# Editing an antibody Fv against a Turicibacter cupin

The target is a cupin from Turicibacter: MQNQTQVVNLNFLNDRKEIVTSNEKYKCVYFNFEVGDGLAKHRHEGYATVLVLKGAVKMTFETENLPLAPENIFELSENMMLSFDARVVHDLVAQAPSQVLVTISERLS

The starting Fv, numbered sequentially along each chain: VH: QVQLVQSGAEVKKPGASVKVSCKASGYNFSGNSAHWVRQAPGQGLEWMGRINSYYNLIKYAPRLQDRVTMTRDTSTSTVYMELSSLRSEDTAVYYCARDAPRQAMAYWGQGTTVTVSS VL: DVVMTQSPLSLPVTLGQPASISCKSSQSLDFDPLAGDLHWFQQRPGQSPRRLIYKASKRSSGVPDRFSGSGSGTDFTLKISRVEAEDVGVYYCMQDVLETSTFGQGTRLEIK

Co-folded model of the target and the binder:
């Protein structure tokens, strides 16, 4: 469906979430978060990136054999990107009003 | 005050098309999605689709995608839903609903009754 | 396609007593590529729907605190701690994934 070339100015997207582009290779999703908003603890197949365009977020990754330790917590501010294996349980919590771009690869073909 | 005002009731014959409008006032909705939801007599709510500022970001319910077209006119803050090849099963109240910033379907129109009868 | 299943479909309640409505999704709504959220709507007789709860547990402005939402994954619940006469109507859950949205079948709440 979203396979046509189009410029999207993310600053004009005000919903909490919007697919910016999606095709058979990947999805890009744009989020507008208030403080304390985010993405609930979960996991899914595939690989992802989280890019902070504005604001700040905290991402926490859970391993089965470790307590929540500082090395499993990643704080991202403006222009920071984290890439990760989404099969590890993770969450994301906005520490400030934040604009975040998430890219997800569901399959390569 | 935020207000969504829909066009008036319509009576159509099978095979015709109908175009329902929804005009927003009291708030700038240019950055937020609008949805169309219908309700047949005595039945539940059925989501028909949504539209935002960019035409490639329109999503339709799979059941209706071959017959529904949604458009917008930013100069009048109005969204439109057109349903073609009408059948008696399309008799329903048609609602528009619009998002607020970061909040889905926060505002609803009054509904538009569409009756399809021979 | 994410199917939302509500129970019960009819809910007679005595005034002042609690009420509970279940909504189950055919797929987990926890964060995944679809980023699903769950919402609850109330439709009073003869009126347009209004949103009660968004993102599973957040009350919309003007909604009394006797309404609460909870749940995650596939199982969600709307609770009314003390039913009042004005609560008569049909209650719908709705999932809001990135591709599509779908409503549950509705639960008709009536006073006994």
């Amino acid at each position: 469906m979203q396979n046509q070339t189009q410029v999207v100015n993310l600053n004009f997207l005000n919903d909490r979430k919007e697919i910016v582009t999606s095709n058979e290779k990947y999805k890009c999703v744009y989020f507008n978060f208030e403080v304390g908003d985010g993405l609930a603890k979960h996991r899914h197949e595939g690989y992802a990136t989280v890019l902070v365009l504005k604001g700040a977020v905290k991402m926490t990754f859970e391993t089965e054999n470790l307590p929540l330790a500082p090395e499993n917590i990643f704080e991202l501010s403006e222009n920071m990107m984290l890439s990760f294996d989404a099969r590890v349980v993770h969450d994301l919590v906005a520490q400030a009003p934040s604009q975040v771009l998430v890219t997800i690869s569901e399959r390569l073909s | 005050q935020v207000q969504l005002v829909q066009s008036g009731a319509e009576v159509k014959k099978p095979g015709a098309s109908v175009k329902v409008s929804c005009k927003a006032s009291g708030y700038n909705f240019s950055g937020n999605s609008a949805h169309w939801v219908r309700q047949a007599p005595g039945q539940g709510l059925e989501w028909m689709g949504r539209i935002n500022s960019y035409y490639n970001l329109i999503k339709y319910a799979p059941r209706l995608q071959d017959r529904v077209t949604m458009t917008r006119d930013t100069s009048t803050s109005t969204v439109y839903m057109e349903l073609s090849s009408l059948r008696s099963e399309d008799t329903a109240v048609y609602y528009c609903a619009r998002d607020a910033p970061r909040q889905a379907m926060a505002y609803w129109g009054q509904g538009t009754t569409v009756t399809v009868s021979s | 396609d994410v199917v939302m299943t509500q129970s019960p479909l009819s809910l007679p309640v005595t005034l002042g007593q609690p009420a509970s409505i279940s909504c189950k999704s055919s797929q987990s709504l926890d964060f995944d590529p679809l980023a699903g959220d769950l919402h609850w709507f109330q439709q009073r007789p003869g009126q347009s729907p209004r949103r009660l709860i968004y993102k599973a547990s957040k009350r919309s402005s003007g909604v009394p605190d006797r309404f609460s939402g909870s749940g995650s994954g596939t199982d969600f619940t709307l609770k009314i701690s003390r039913v009042e006469a004005e609560d008569v109507g049909v209650y719908y859950c709705m999932q809001d994934v990135l591709e599509t949205s779908t409503f549950g079948q509705g639960t008709r709440l009536e006073i006994k």

All structures and binding outcomes here are computed predictions, with no experiment behind them.

## VL Asp37 to Lys

True or false: VL Asp37 to Lys strengthens predicted binding? False; it becomes far weaker. The aspartate forms salt bridges with target Arg16 and Lys17. Lysine probably repels both, and the complex cannot be modelled reliably.

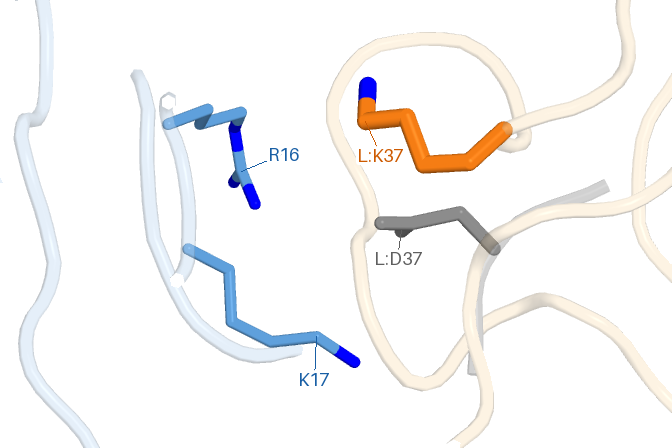
VL Asp37 to Lys beside target Arg16 and Lys17, with the old side chain gray, the new one orange and target residues blue. Throughout, dashed lines are the polar contacts of just the one model drawn; the text follows the consensus of the predictions, so the two can differ.

## VL Pro33 to Gly

Does VL Pro33 to Gly raise, lower or preserve predicted binding? It preserves it. Proline rests against target His44 and Ile104, whereas glycine makes a backbone hydrogen bond with target Ala40. Gains and losses here and elsewhere seem to cancel, and proline stays.

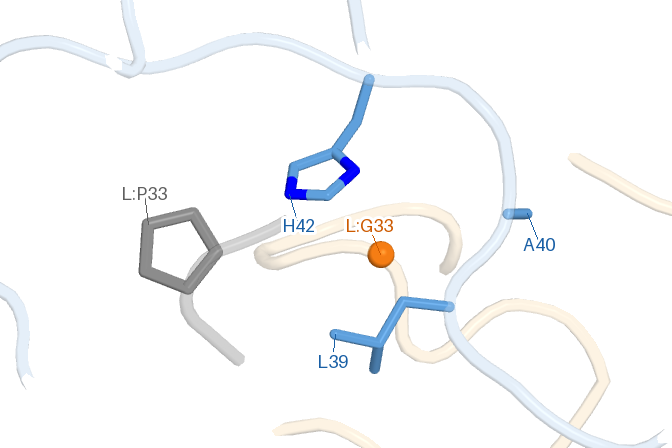
VL Pro33 to Gly near target Leu39, Ala40 and His42, with the old binder overlaid on the new pose.

## VH Arg102 to Trp and VL Lys55 to Gln

Would VH Arg102 to Trp with VL Lys55 to Gln be worth keeping? No, predicted binding declines. The arginine pairs with target Glu34 and the lysine with target Asp37. Losing both charges may explain why no dependable pose emerges, but neither edit can be blamed alone.

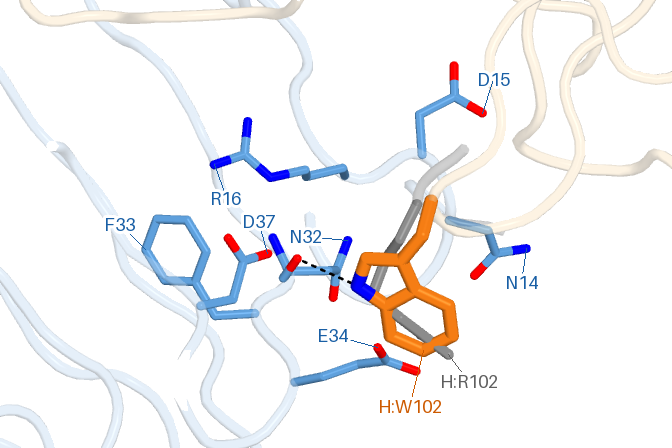
VH Arg102 to Trp near target Asn14, Arg16, Asn32 and Glu34.

## VL Asp37 to His

With budget only for improvements, does VL Asp37 to His qualify? No, predicted binding falls steeply and the pose is uncertain. Histidine, mostly neutral, presumably cannot replace the acid's attraction to target Arg16 and Lys17.

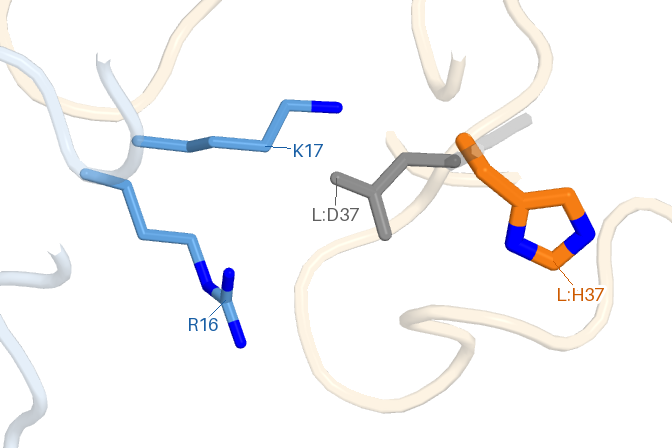
VL Asp37 to His beside target Arg16 and Lys17.

## VH Asn32 to His

Is it true that VH Asn32 to His strengthens modelled binding? No, it weakens it. Asparagine hydrogen-bonds to target Asp15. A bulkier ring may spoil that geometry, though there is no trustworthy structure to check.

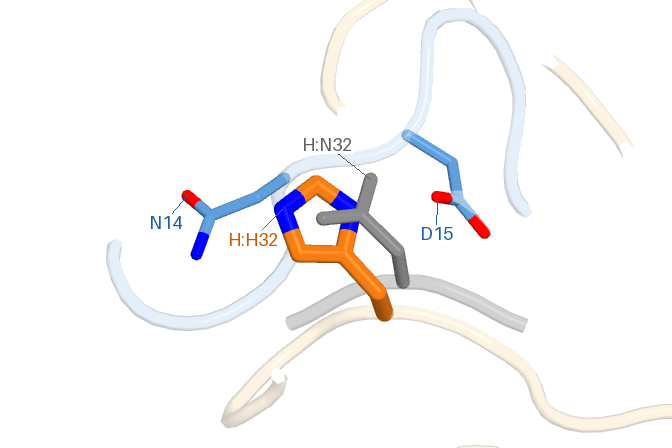
VH Asn32 to His beside target Asn14 and Asp15.

## VH Asn56 to Tyr and VH Arg102 to Lys

Do VH Asn56 to Tyr and VH Arg102 to Lys together raise, lower or preserve predicted binding? They preserve it. Position 56 gains a backbone hydrogen bond to target Gln6. Lysine retains arginine's packing and its backbone bond to target Asn14, but loses the salt bridge to target Glu34. The effects may offset each other, and neither edit is kept.

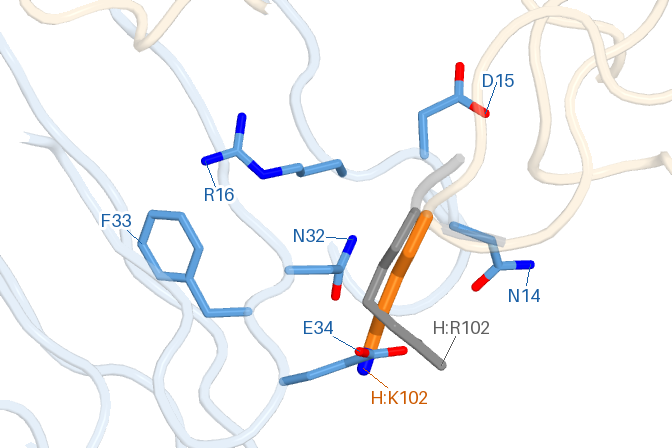
VH Arg102 to Lys near target Asn14, Arg16, Asn32 and Glu34.

## VL Phe31 to Leu

Would VL Phe31 to Leu be worth adopting? Not especially; computed binding barely changes. Both side chains only graze target Arg43 and His44, so little seems to depend on the choice.

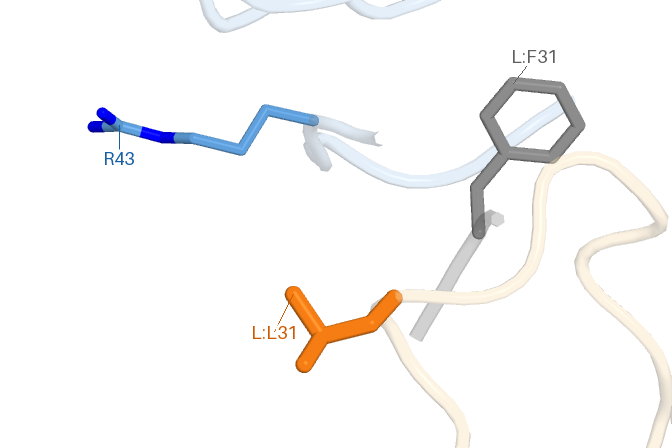
VL Phe31 to Leu near target Arg43, with the old binder overlaid on the new pose.

## VH Asn52 to His

If only improvements are funded, does VH Asn52 to His qualify? It does; predicted binding goes up. A hydrogen bond to target Glu18 gives way to one with the backbone of target Phe12, plus packing against target Leu13. The ring's ability to both bond and pack probably helps. This candidate replaces the start as the best design so far.

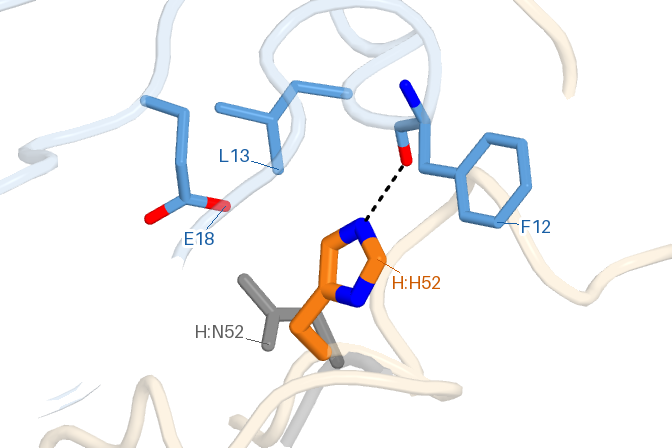
VH Asn52 to His among target Phe12, Leu13 and Glu18.

## VL Val97 to Gly

True or false: VL Val97 to Gly strengthens predicted binding? True, and the edit joins VH His52 in the best design so far. Both residues merely brush target Lys17, so the contacts do not explain the gain. Glycine might let the loop settle more comfortably.

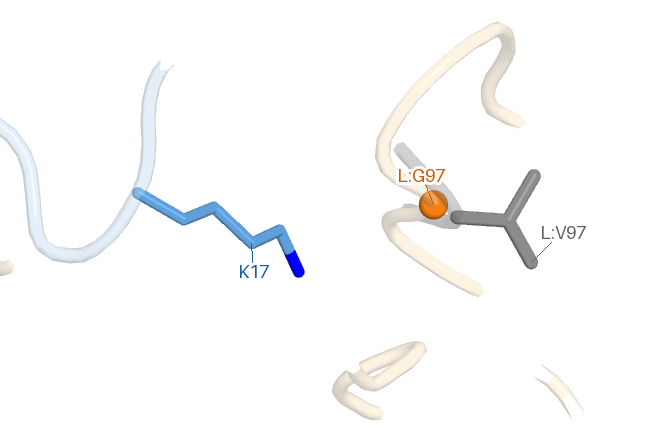
VL Val97 to Gly beside target Lys17.

## VL Asp37 to Glu

Does VL Asp37 to Glu raise, lower or preserve modelled binding? It lowers it. Glutamate keeps the salt bridge to target Arg16, loses the one to target Lys17, and approaches the target's own negatively charged Asp37. VL Ala35 also loses its backbone bond to target Lys17. Length apparently matters here as well as charge.

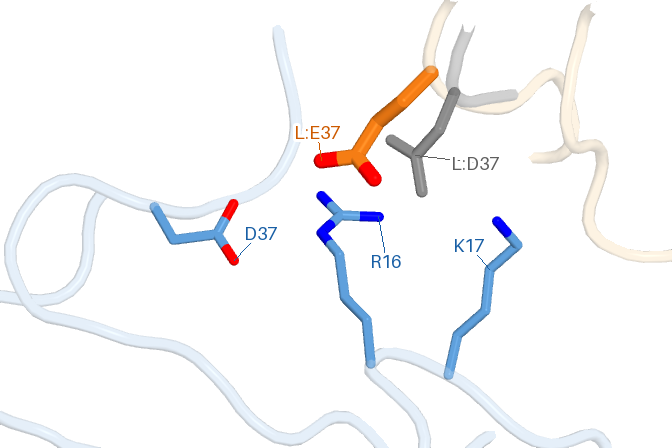
VL Asp37 to Glu among target Arg16, Lys17 and Asp37.

## VL Leu98 to Tyr

Would VL Leu98 to Tyr be worth keeping? No, predicted binding drops sharply. This CDR-L3 leucine nestles against target Lys17, Ile19 and Val29. Tyrosine retains only Ile19 of these and leans on target Lys27, suggesting that its long, flat side chain fits the patch poorly.

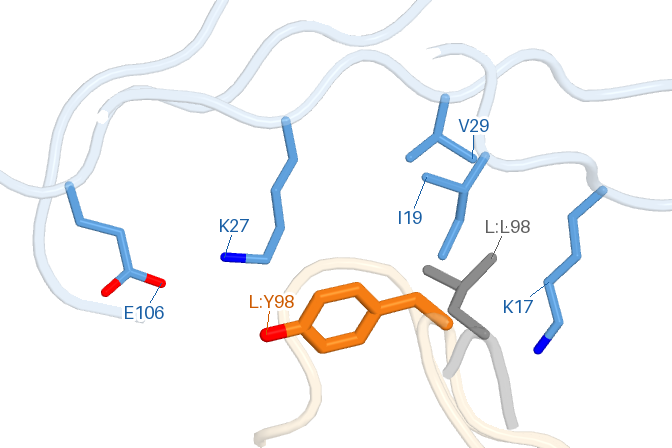
VL Leu98 to Tyr among target Lys17, Ile19, Lys27 and Val29.

## VH Ser33 to His

Does VH Ser33 to His earn a place in a budget reserved for gains? No, computed binding goes down. Histidine keeps serine's hydrogen bonds to target Asp15, presses against it, and adds a bond to target Glu18. These contacts leave the decline unexplained, though crowding is possible.

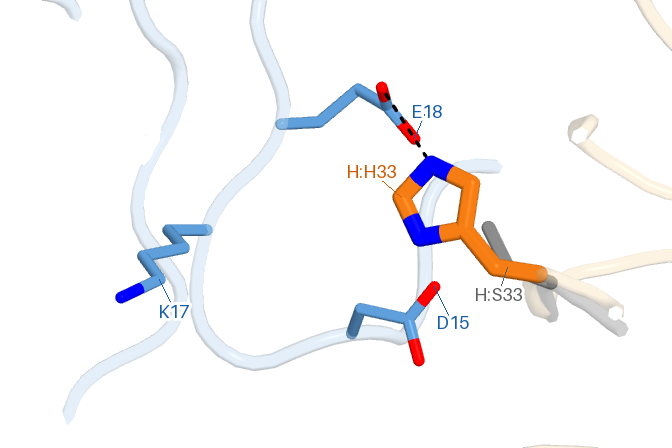
VH Ser33 to His near target Asp15, Lys17 and Glu18.

## VH Tyr55 to Ala

True or false: VH Tyr55 to Ala strengthens predicted binding? False; it gets weaker. This CDR-H2 tyrosine lies across target Val8, Asn9, Phe12 and Leu13 and hydrogen-bonds to the Asn9 backbone. Alanine scarcely reaches target Leu13, probably leaving a largely hydrophobic surface uncovered.

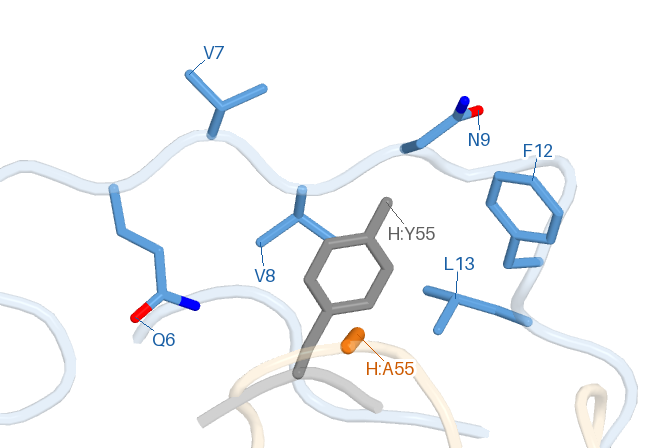
VH Tyr55 to Ala near target Val8, Asn9, Phe12 and Leu13.

## VH Asp99 to Asn and VL Asp32 to Arg

Do VH Asp99 to Asn and VL Asp32 to Arg together raise, lower or preserve predicted binding? They raise it, and both enter the best design so far. In CDR-H3, asparagine replaces a like-charge encounter with target Asp15 by a hydrogen bond. VL position 32 goes from no steady contact to skimming target Ala40 and His42. Relief of repulsion is a plausible reason, but no candidate separates the edits.

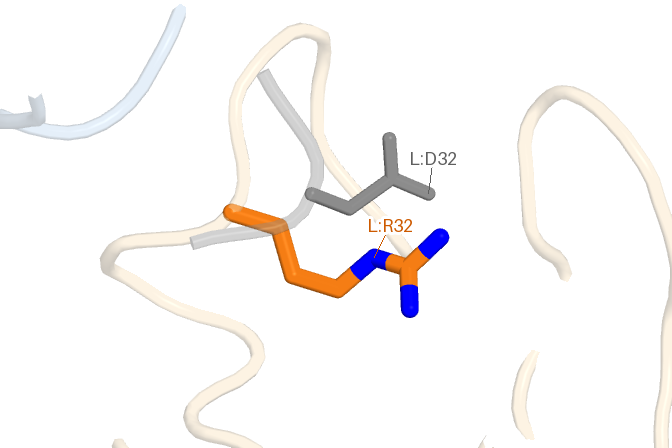
VL Asp32 to Arg, with no target residue close enough to draw.

## VH Leu57 to Phe and VH Pro101 to Tyr

Would VH Leu57 to Phe with VH Pro101 to Tyr be worth adopting? Not especially; predicted binding is about level. Phenylalanine keeps contact with target Glu18 and adds target Val8, while tyrosine lies more fully against target Asn14. Losses elsewhere, including the salt bridge from VH Arg102 to target Glu34, may cancel the extra packing.

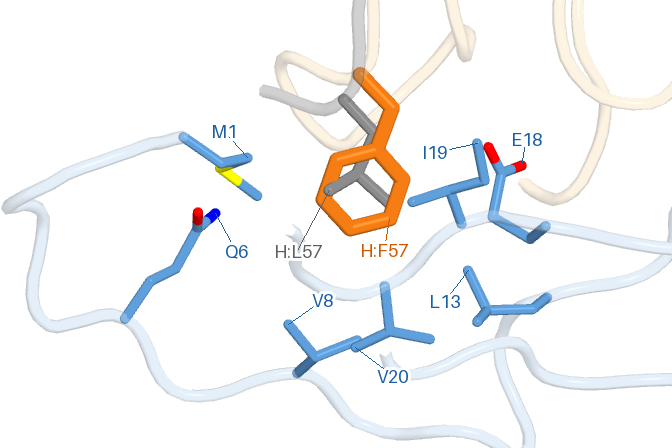
VH Leu57 to Phe near target Val8, Leu13 and Glu18.

## The resulting design

The best design overall carries VH Asn52 to His, VH Asp99 to Asn, VL Asp32 to Arg and VL Val97 to Gly. Its predicted binding is far better than the start's, and its interface is modelled with confidence.

Its sequence: VH: QVQLVQSGAEVKKPGASVKVSCKASGYNFSGNSAHWVRQAPGQGLEWMGRIHSYYNLIKYAPRLQDRVTMTRDTSTSTVYMELSSLRSEDTAVYYCARNAPRQAMAYWGQGTTVTVSS VL: DVVMTQSPLSLPVTLGQPASISCKSSQSLDFRPLAGDLHWFQQRPGQSPRRLIYKASKRSSGVPDRFSGSGSGTDFTLKISRVEAEDVGVYYCMQDGLETSTFGQGTRLEIK

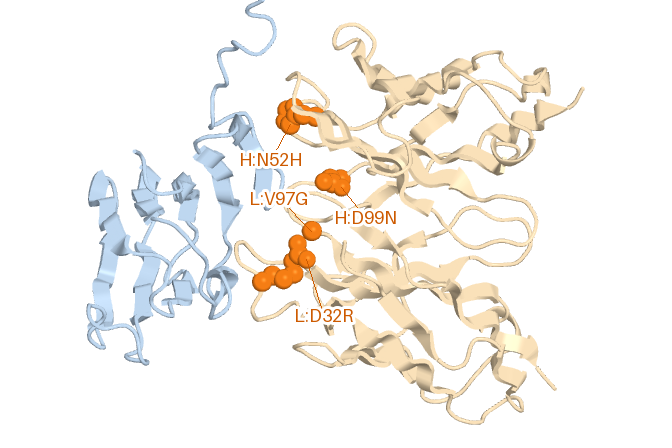
The whole final complex, with the target pale blue, the binder pale orange and side chains that differ from the start as orange spheres.

## What this target wants

The predictions favor a binder that complements the target's stretch from Asn14 to Lys17. Target Arg16 and Lys17 call for a short acid at VL 37. Target Asp15 suits compact, neutral hydrogen-bonding partners: VH Asn32, VH Ser33 and probably VH Asn99. Positive side chains at VH 102 and VL 55 match target Glu34 and Asp37.

For packing, the models prefer VH His52 and Tyr55 around target Leu13, and VL Leu98 against target Ile19 and Val29, with glycine next door at VL 97.

They disfavor reversing, removing or extending the charge at VL 37, placing histidine at VH 32 or 33, shrinking VH 55 to alanine, putting tyrosine at VL 98, and neutralizing VH 102 and VL 55 together. Extra contacts alone do not guarantee better predicted binding.